Interviewer: The target is a type II toxin-antitoxin system RelE/ParE family toxin from Pseudomonadota: MSVFKTKLFHDWQKKEDIPDKSLCSAIDEMSRGLIDANLGGGLVKKRIARPGAGKSSGFRTLLATNKNDKWFFVYGFAKNDRDNIENQEIQALKKLAAVLLGMDVIAINKLLADKELKEICKYEK

The starting nanobody, numbered sequentially, is: QVQLVESGGGLVQAGGSLRLSCAASGNKSSLQVRGWYRQTPGSQRELVATIVQFASVDAGNTNYVDSVKGRFTISGDNAKNTVYLQMSSLKPEDTAVYYCNLFDFESGTMRFAHYWGQGTQVTVSS

A model of the two together, with the target as the first chain:
């Protein structure tokens, strides 16, 4: 199982001070079927709690996934910053999801080398 | 503001080829979704091809509608802030106004900017 985040998501995550541990916990929940919404086109929504607060006051993340071995964090927002993501934004993210999920290992490795993607939730030796 | 300018349309015989260009002015973000759509009178715009562009690569990963796979190729040139649609084996049913679009992801705000070009006519005679 491979978990990635786009550079755009990483920059937002860093600004919001979200640890990778929180993202990896969310992946574990989603691998057991605990997603907050299926938006179609491989795009899913997952809430992430702030440390010391409930999920209702935390973050919303969107992922591209085949719900199996590939997971890409592509978008996020805090509920305090906006209530909803707009339909045209969802359609753009679905196009991104289709491309990311269609990549072979060579394409993924190139984006990793170029730092356009970052792999997370890897098991340490 | 980003401005999109399409070019390369025209009249071509069936079986022929055209290359469409879409130049974007303005600042370039780290991640863009660009595409080509087409429209015939009385119909909604139909997606033709998309390309996801990352700032560090000249070409991103592509996707196509089934009716153009194997005949059309979308590509990018980051240095010119331009995407192309190479159209070959053209058919009369490819006749349409072709529009490019650009979805730009603004870092730090997670807001999107969405732009359309003015369109270029492609006419394929039988």
């Amino acid at each position: 199982m491979s978990v990635f985040k786009t550079k755009l998501f990483h920059d937002w995550q860093k600004k919001e001070d979200i640890p990778d541990k929180s993202l990896c916990s969310a992946i574990d929940e989603m691998s057991r079927g605990l997603i907050d919404a299926n938006l179609g086109g491989g795009l899913v929504k997952k809430r992430i709690a702030r440390p010391g607060a409930g999920k209702s006051s935390g973050f919303r993340t969107l992922l591209a996934t085949n719900k199996n071995d590939k997971w890409f964090f592509v978008y996020g927002f805090a509920k305090n910053d906006r209530d909803n993501i707009e339909n045209q934004e969802i359609q753009a993210l679905k196009k991104l999801a289709a491309v990311l999920l269609g990549m072979d290992v060579i394409a993924i490795n190139k984006l990793l080398a170029d730092k356009e993607l970052k792999e997370i939730c890897k098991y340490e030796k | 503001q980003v401005q999109l300018v399409e070019s390369g349309g025209g009249l071509v015989q069936a079986g022929g080829s055209l290359r469409l260009s879409c130049a974007a002015s303005g600042n370039k973000s780290s991640l863009q979704v660009r595409g080509w759509y087409r429209q015939t009178p009385g119909s909604q715009r139909e997606l033709v091809a998309t390309i996801v562009q990352f700032a560090s690569v000249d070409a991103g990963n592509t996707n196509y509608v089934d009716s153009v796979k194997g005949r059309f190729t979308i590509s990018g040139d980051n240095a010119k802030n331009t995407v192309y649609l190479q159209m070959s084996s053209l058919k009369p049913e490819d006749t349409a106004v072709y529009y490019c679009n650009l979805f730009d992801f603004e870092s730090g705000t997670m807001r999107f900017a969405h732009y359309w070009g003015q369109g270029t006519q492609v006419t394929v005679s039988s």

Designer: All the structures and effects on binding here come from a prediction model, so they are plausible estimates rather than measurements.

Interviewer: How does Phe54Ile, in the binder's CDR2, look for binding?

Designer: Poor; predicted binding deteriorates. Phenylalanine rests against the target's Leu111 and Glu116, while isoleucine keeps only Leu111. The smaller side chain probably covers this patch less well.

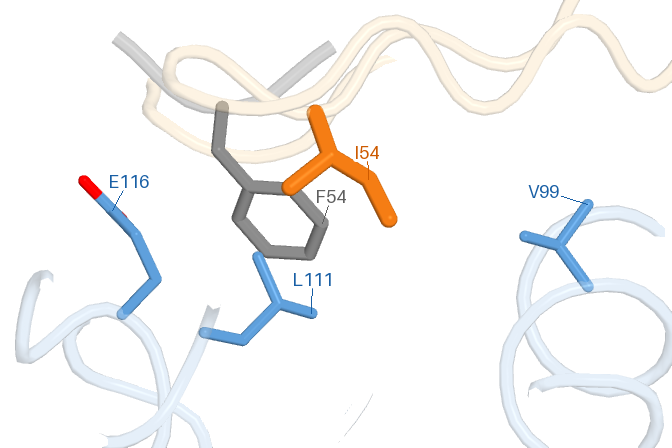
Phe54Ile near the target's Val99, Leu111 and Glu116, with the old side chain gray, the new one orange and target residues blue. These views use one predicted model apiece and draw its polar contacts as dashes; the discussion ignores those that don't recur across predictions.

Interviewer: Does Phe54Ala, with Leu31Ile in CDR1, weaken binding?

Designer: Yes, in the prediction it does. Isoleucine keeps leucine's contact with the target's Leu96, but alanine only grazes Leu111 and loses Glu116. The missing ring is a likely cause, though the substitutions come together.

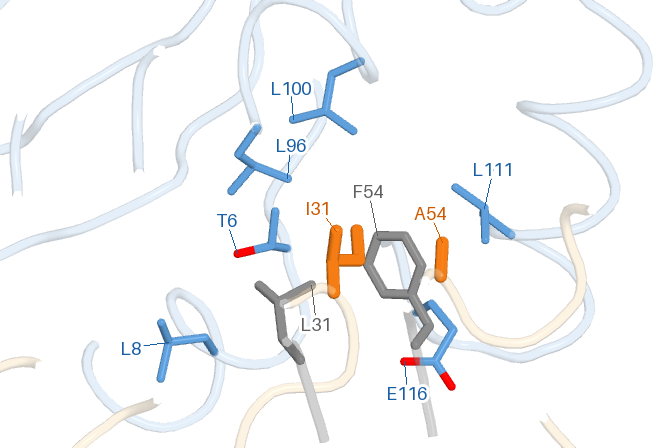
Phe54Ala and Leu31Ile near the target's Leu96, Leu111 and Glu116.

Interviewer: Is Val52Lys in CDR2, with Phe103Asn in CDR3, deleterious to binding?

Designer: Yes, severely so by prediction. In the parent sequence, valine meets the target's Leu96 and Val99, and phenylalanine lies along Gln88, Glu89 and Ala92. This candidate cannot be placed reliably, so its contacts are unknown. A charge beside those nonpolar residues could be costly.

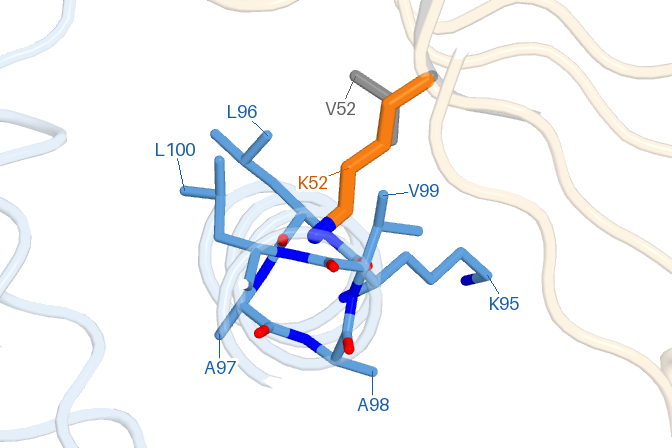
Val52Lys laid onto the parent's pose, near the target's Lys95, Leu96 and Val99.

Interviewer: How does Val52Leu with Phe103Arg look?

Designer: Very poor; predicted binding falls sharply. Leucine keeps position 52 hydrophobic, while arginine swaps a ring for a flexible, charged chain. Again no dependable arrangement emerges, so contacts cannot explain the loss.

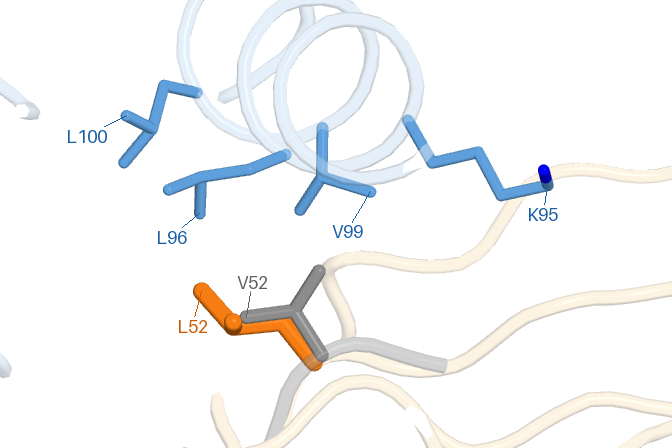
Val52Leu laid onto the parent's pose, near the target's Leu96, Val99 and Leu100.

Interviewer: Does Val52Leu with Phe103Trp weaken binding?

Designer: Yes, the model says it does. Leucine keeps the target's Leu96 and Val99 and adds Leu100. Tryptophan holds Ala92 but trades Gln88 and Glu89 for Lys95. Alongside the binder's Leu52, it fares better than arginine, yet the two bulkier side chains may fit less well than the originals.

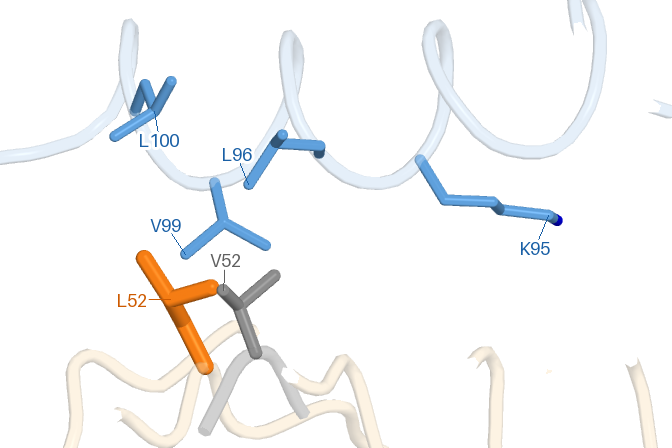
Val52Leu near the target's Leu96, Val99 and Leu100.

Interviewer: Is Ser107Asp with Phe112Tyr, both in CDR3, deleterious?

Designer: Yes, it is predicted to be. Serine brushes the target's Leu8 and Asp11, whereas aspartate makes no lasting contact, perhaps repelled by Asp11. Phenylalanine sits against the target's Tyr75, Glu89 and Leu93; tyrosine keeps Tyr75 but exchanges the others for Leu8.

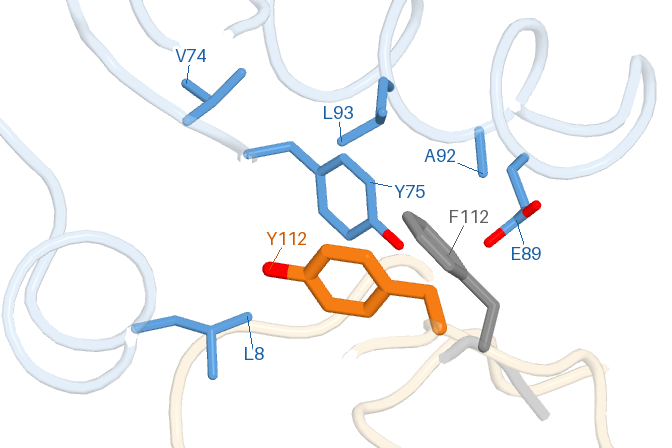
Phe112Tyr near the target's Leu8, Tyr75, Glu89 and Leu93.

Interviewer: How do Phe103Tyr and Glu106Tyr, in the same loop, look?

Designer: Unfavorable; modelled binding declines. Tyr103 retains the target's Gln88 but lets go of Glu89 and Ala92, and Tyr106 loses glutamate's light touch on Leu8. Neither new ring seems to find extra surface to cover.

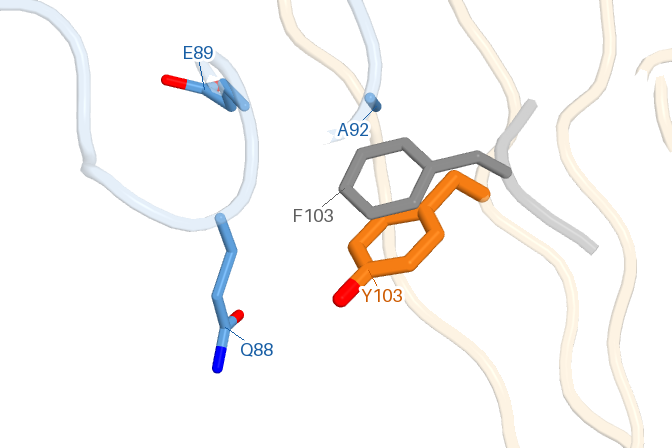
Phe103Tyr near the target's Gln88, Glu89 and Ala92.

Interviewer: Does Ser107His with Phe112Asp weaken binding?

Designer: Yes, weaker binding is expected. Histidine, like serine, only skims the target. Aspartate gives up phenylalanine's contacts with the target's Tyr75, Glu89 and Leu93, and the binder shifts. A short acid probably suits neither the nonpolar surface nor the negative Glu89.

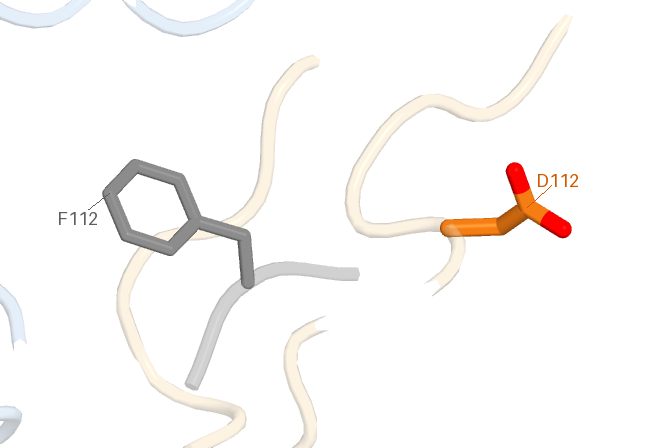
Phe112Asp, with the old binder laid onto the new pose and no target residue close enough to draw.

Interviewer: Is Phe103Pro with Phe112Tyr deleterious?

Designer: Yes, according to the model. Proline loses the contacts with the target's Gln88, Glu89 and Ala92, and may constrain the loop. Tyr112 now meets Glu89 and Ala92, with a backbone hydrogen bond to Glu89, but leaves Tyr75 and Leu93. Its placement apparently depends on the accompanying substitution.

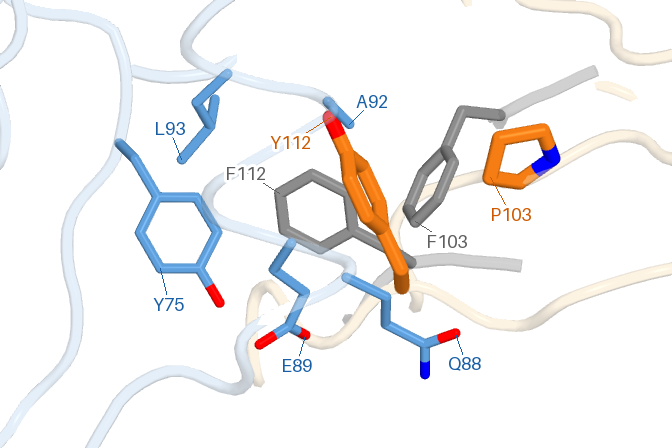
Phe112Tyr and Phe103Pro near the target's Tyr75, Glu89, Ala92 and Leu93.

Interviewer: How does Ser56Thr, in CDR2, look?

Designer: Unremarkable, with predicted binding about unchanged, so the parent sequence stays. Serine nestles against the target's Glu116, hydrogen bonding through both backbone and side chain. Threonine keeps only the side-chain bond, which suggests the rest matters little.

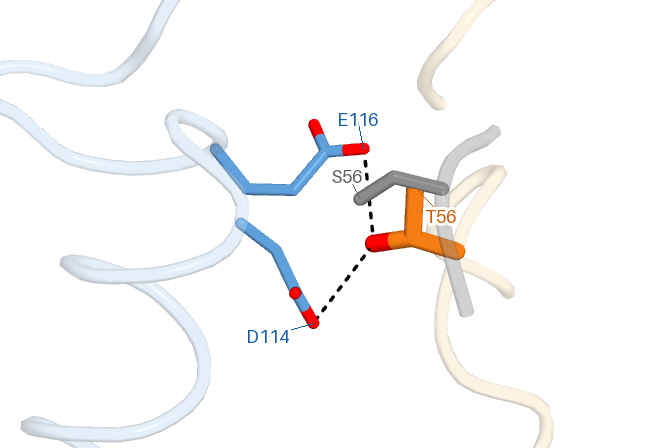
Ser56Thr near the target's Asp114 and Glu116.

Interviewer: Does Ser30Asp in CDR1, with Ala55His in CDR2, weaken binding?

Designer: Yes, computed binding is weaker. Both original residues graze the target's Glu116. Histidine does likewise, while aspartate forms a salt bridge with the target's Lys7. That looks helpful, so the contacts leave this loss unexplained.

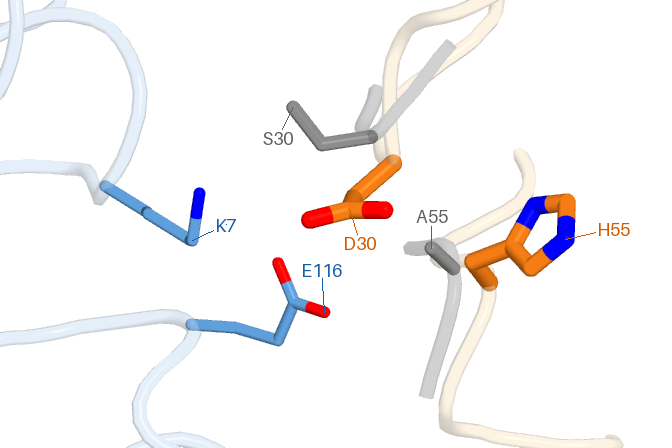
Ser30Asp and Ala55His near the target's Lys7 and Glu116.

Interviewer: Is Val52Ile with Phe112His deleterious?

Designer: Yes, the prediction is unfavorable. Isoleucine preserves valine's contacts with the target's Leu96 and Val99. Histidine keeps Glu89 but loses Tyr75 and Leu93; its smaller, more polar ring may fill the site poorly.

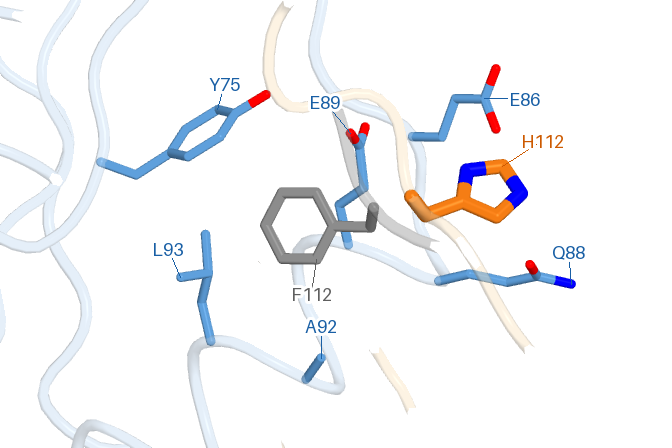
Phe112His near the target's Tyr75, Glu89 and Leu93.

Interviewer: How do Met110Gln and Phe112Trp, both in CDR3, look?

Designer: Promising: predicted binding improves, and this candidate becomes the parent sequence. Glutamine keeps the backbone hydrogen bond to the target's Tyr75, though not methionine's packing against Leu8, Trp12 and Tyr75. Tryptophan holds Glu89 and Leu93, reaches Ala92 and adds a backbone hydrogen bond to Glu89. Its broad ring may suit that helix, but neither substitution can be credited alone.

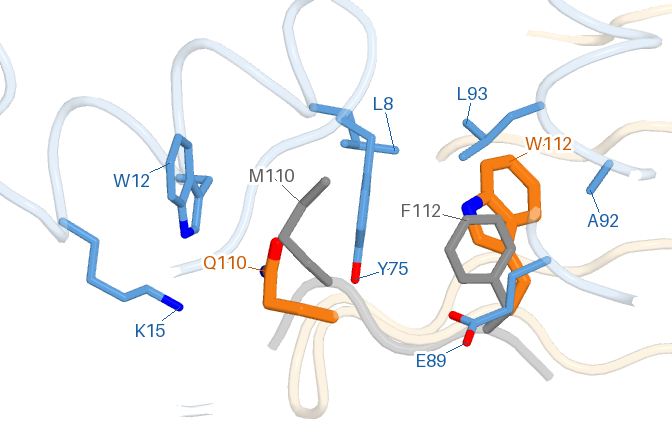
Phe112Trp and Met110Gln near the target's Trp12, Tyr75, Glu89, Ala92 and Leu93.

Interviewer: Does Val52Ile with Phe54Ile weaken binding?

Designer: Yes, greatly, in the model. Ile52 moves from the target's Leu96 and Val99 to Lys95, while Ile54 keeps Leu111 but trades Glu116 for Val99. Hydrogen bonds also vanish between the binder's Tyr37 and the target's Lys95, and between the binder's Ser56 backbone and Glu116. Reshaping both side chains may unsettle the whole loop.

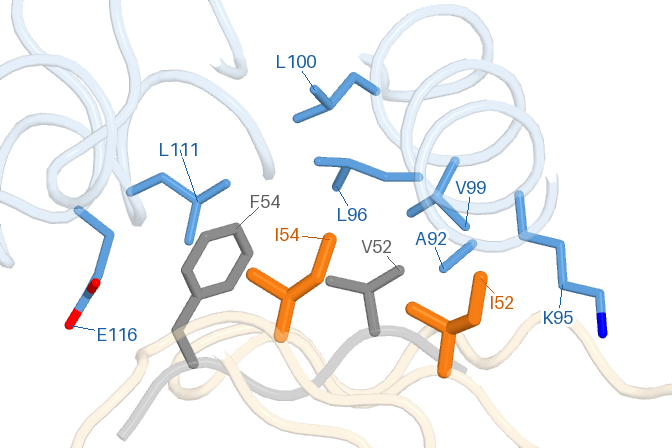
Phe54Ile and Val52Ile near the target's Lys95, Leu96, Val99 and Leu111.

Interviewer: Is Ser56Asn deleterious?

Designer: No; it is predicted to be advantageous and is carried forward. Asparagine abandons serine's hydrogen bonds to the target's Glu116 and makes no stable contact itself. However, the binder's Leu31 and Phe54 gain contact with the target's Leu96, and its Ala55 with Glu116. The benefit is probably indirect, through the loop's shape.

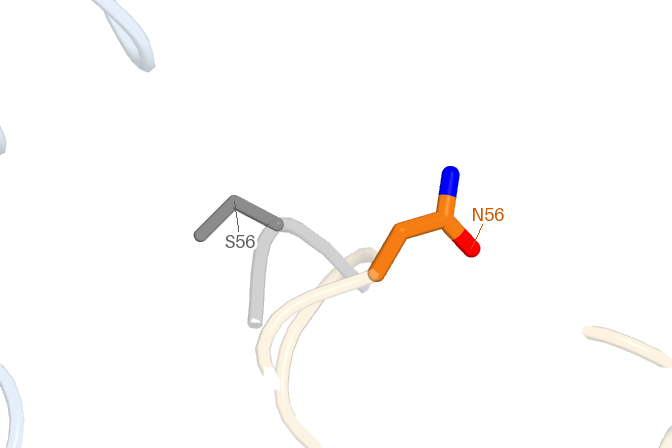
Ser56Asn, with the old binder laid onto the new pose and no target residue close enough to draw.

Interviewer: How does Phe103Arg with Gly108Lys, in CDR3, look?

Designer: Favorable: predicted binding improves, and both are kept. Arginine only brushes the target's Gln88, losing Glu89 and Ala92. Where the parent's glycine has no steady contact, lysine lies against the target's Lys15 and forms a backbone hydrogen bond to it. That may outweigh the lost ring, though the effects are not separated. Arginine's earlier poor showing with Val52Leu suggests that context matters.

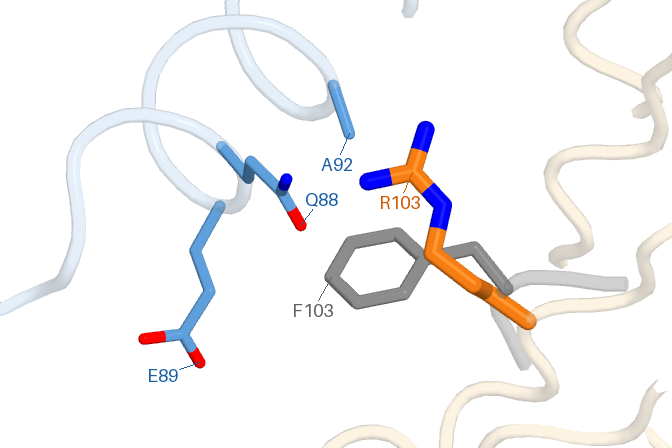
Phe103Arg near the target's Gln88, Glu89 and Ala92.

Interviewer: Which design is best overall?

Designer: The one carrying Ser56Asn, Phe103Arg, Gly108Lys, Met110Gln and Phe112Trp. It has a confidently modelled interface and is predicted to bind far better than the start: QVQLVESGGGLVQAGGSLRLSCAASGNKSSLQVRGWYRQTPGSQRELVATIVQFANVDAGNTNYVDSVKGRFTISGDNAKNTVYLQMSSLKPEDTAVYYCNLRDFESKTQRWAHYWGQGTQVTVSS

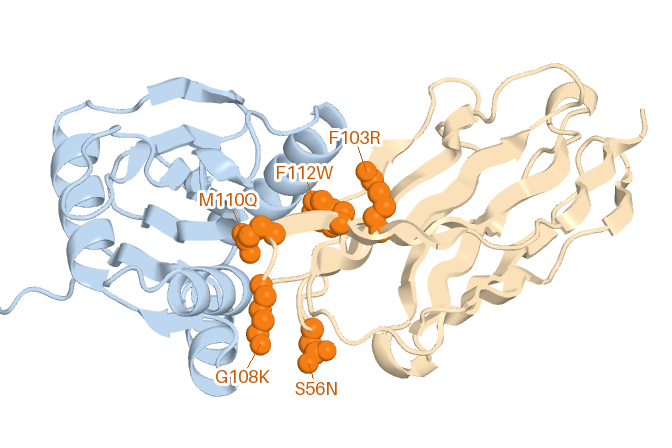
The final complex, with the target pale blue, the binder pale orange and side chains that differ from the start as orange spheres.

Interviewer: What does this target want from a binder?

Designer: The predictions favor hydrophobic cover for the target's Leu8, Leu96, Val99, Leu100 and Leu111, supplied by the binder's Leu31, Phe54, Val57 and Phe105. They favor a compact valine at binder position 52 and asparagine at 56, apparently for loop shape.

In CDR3, they favor a large aromatic at 112, against the target's Glu89 and Ala92. Polar residues suit the neighboring stretch: the binder's Ser107 hydrogen bonds to the target's Asp11, Lys108 to Lys15, and Gln110 to Tyr75 and the backbones of Leu8 and Gly76. Position 103 need not be aromatic when Lys108 accompanies it in this design.

They argue against shrinking the binder's Phe54 and, less directly because those substitutions come in pairs, against enlarging Val52 or putting small polar or acidic side chains at 112.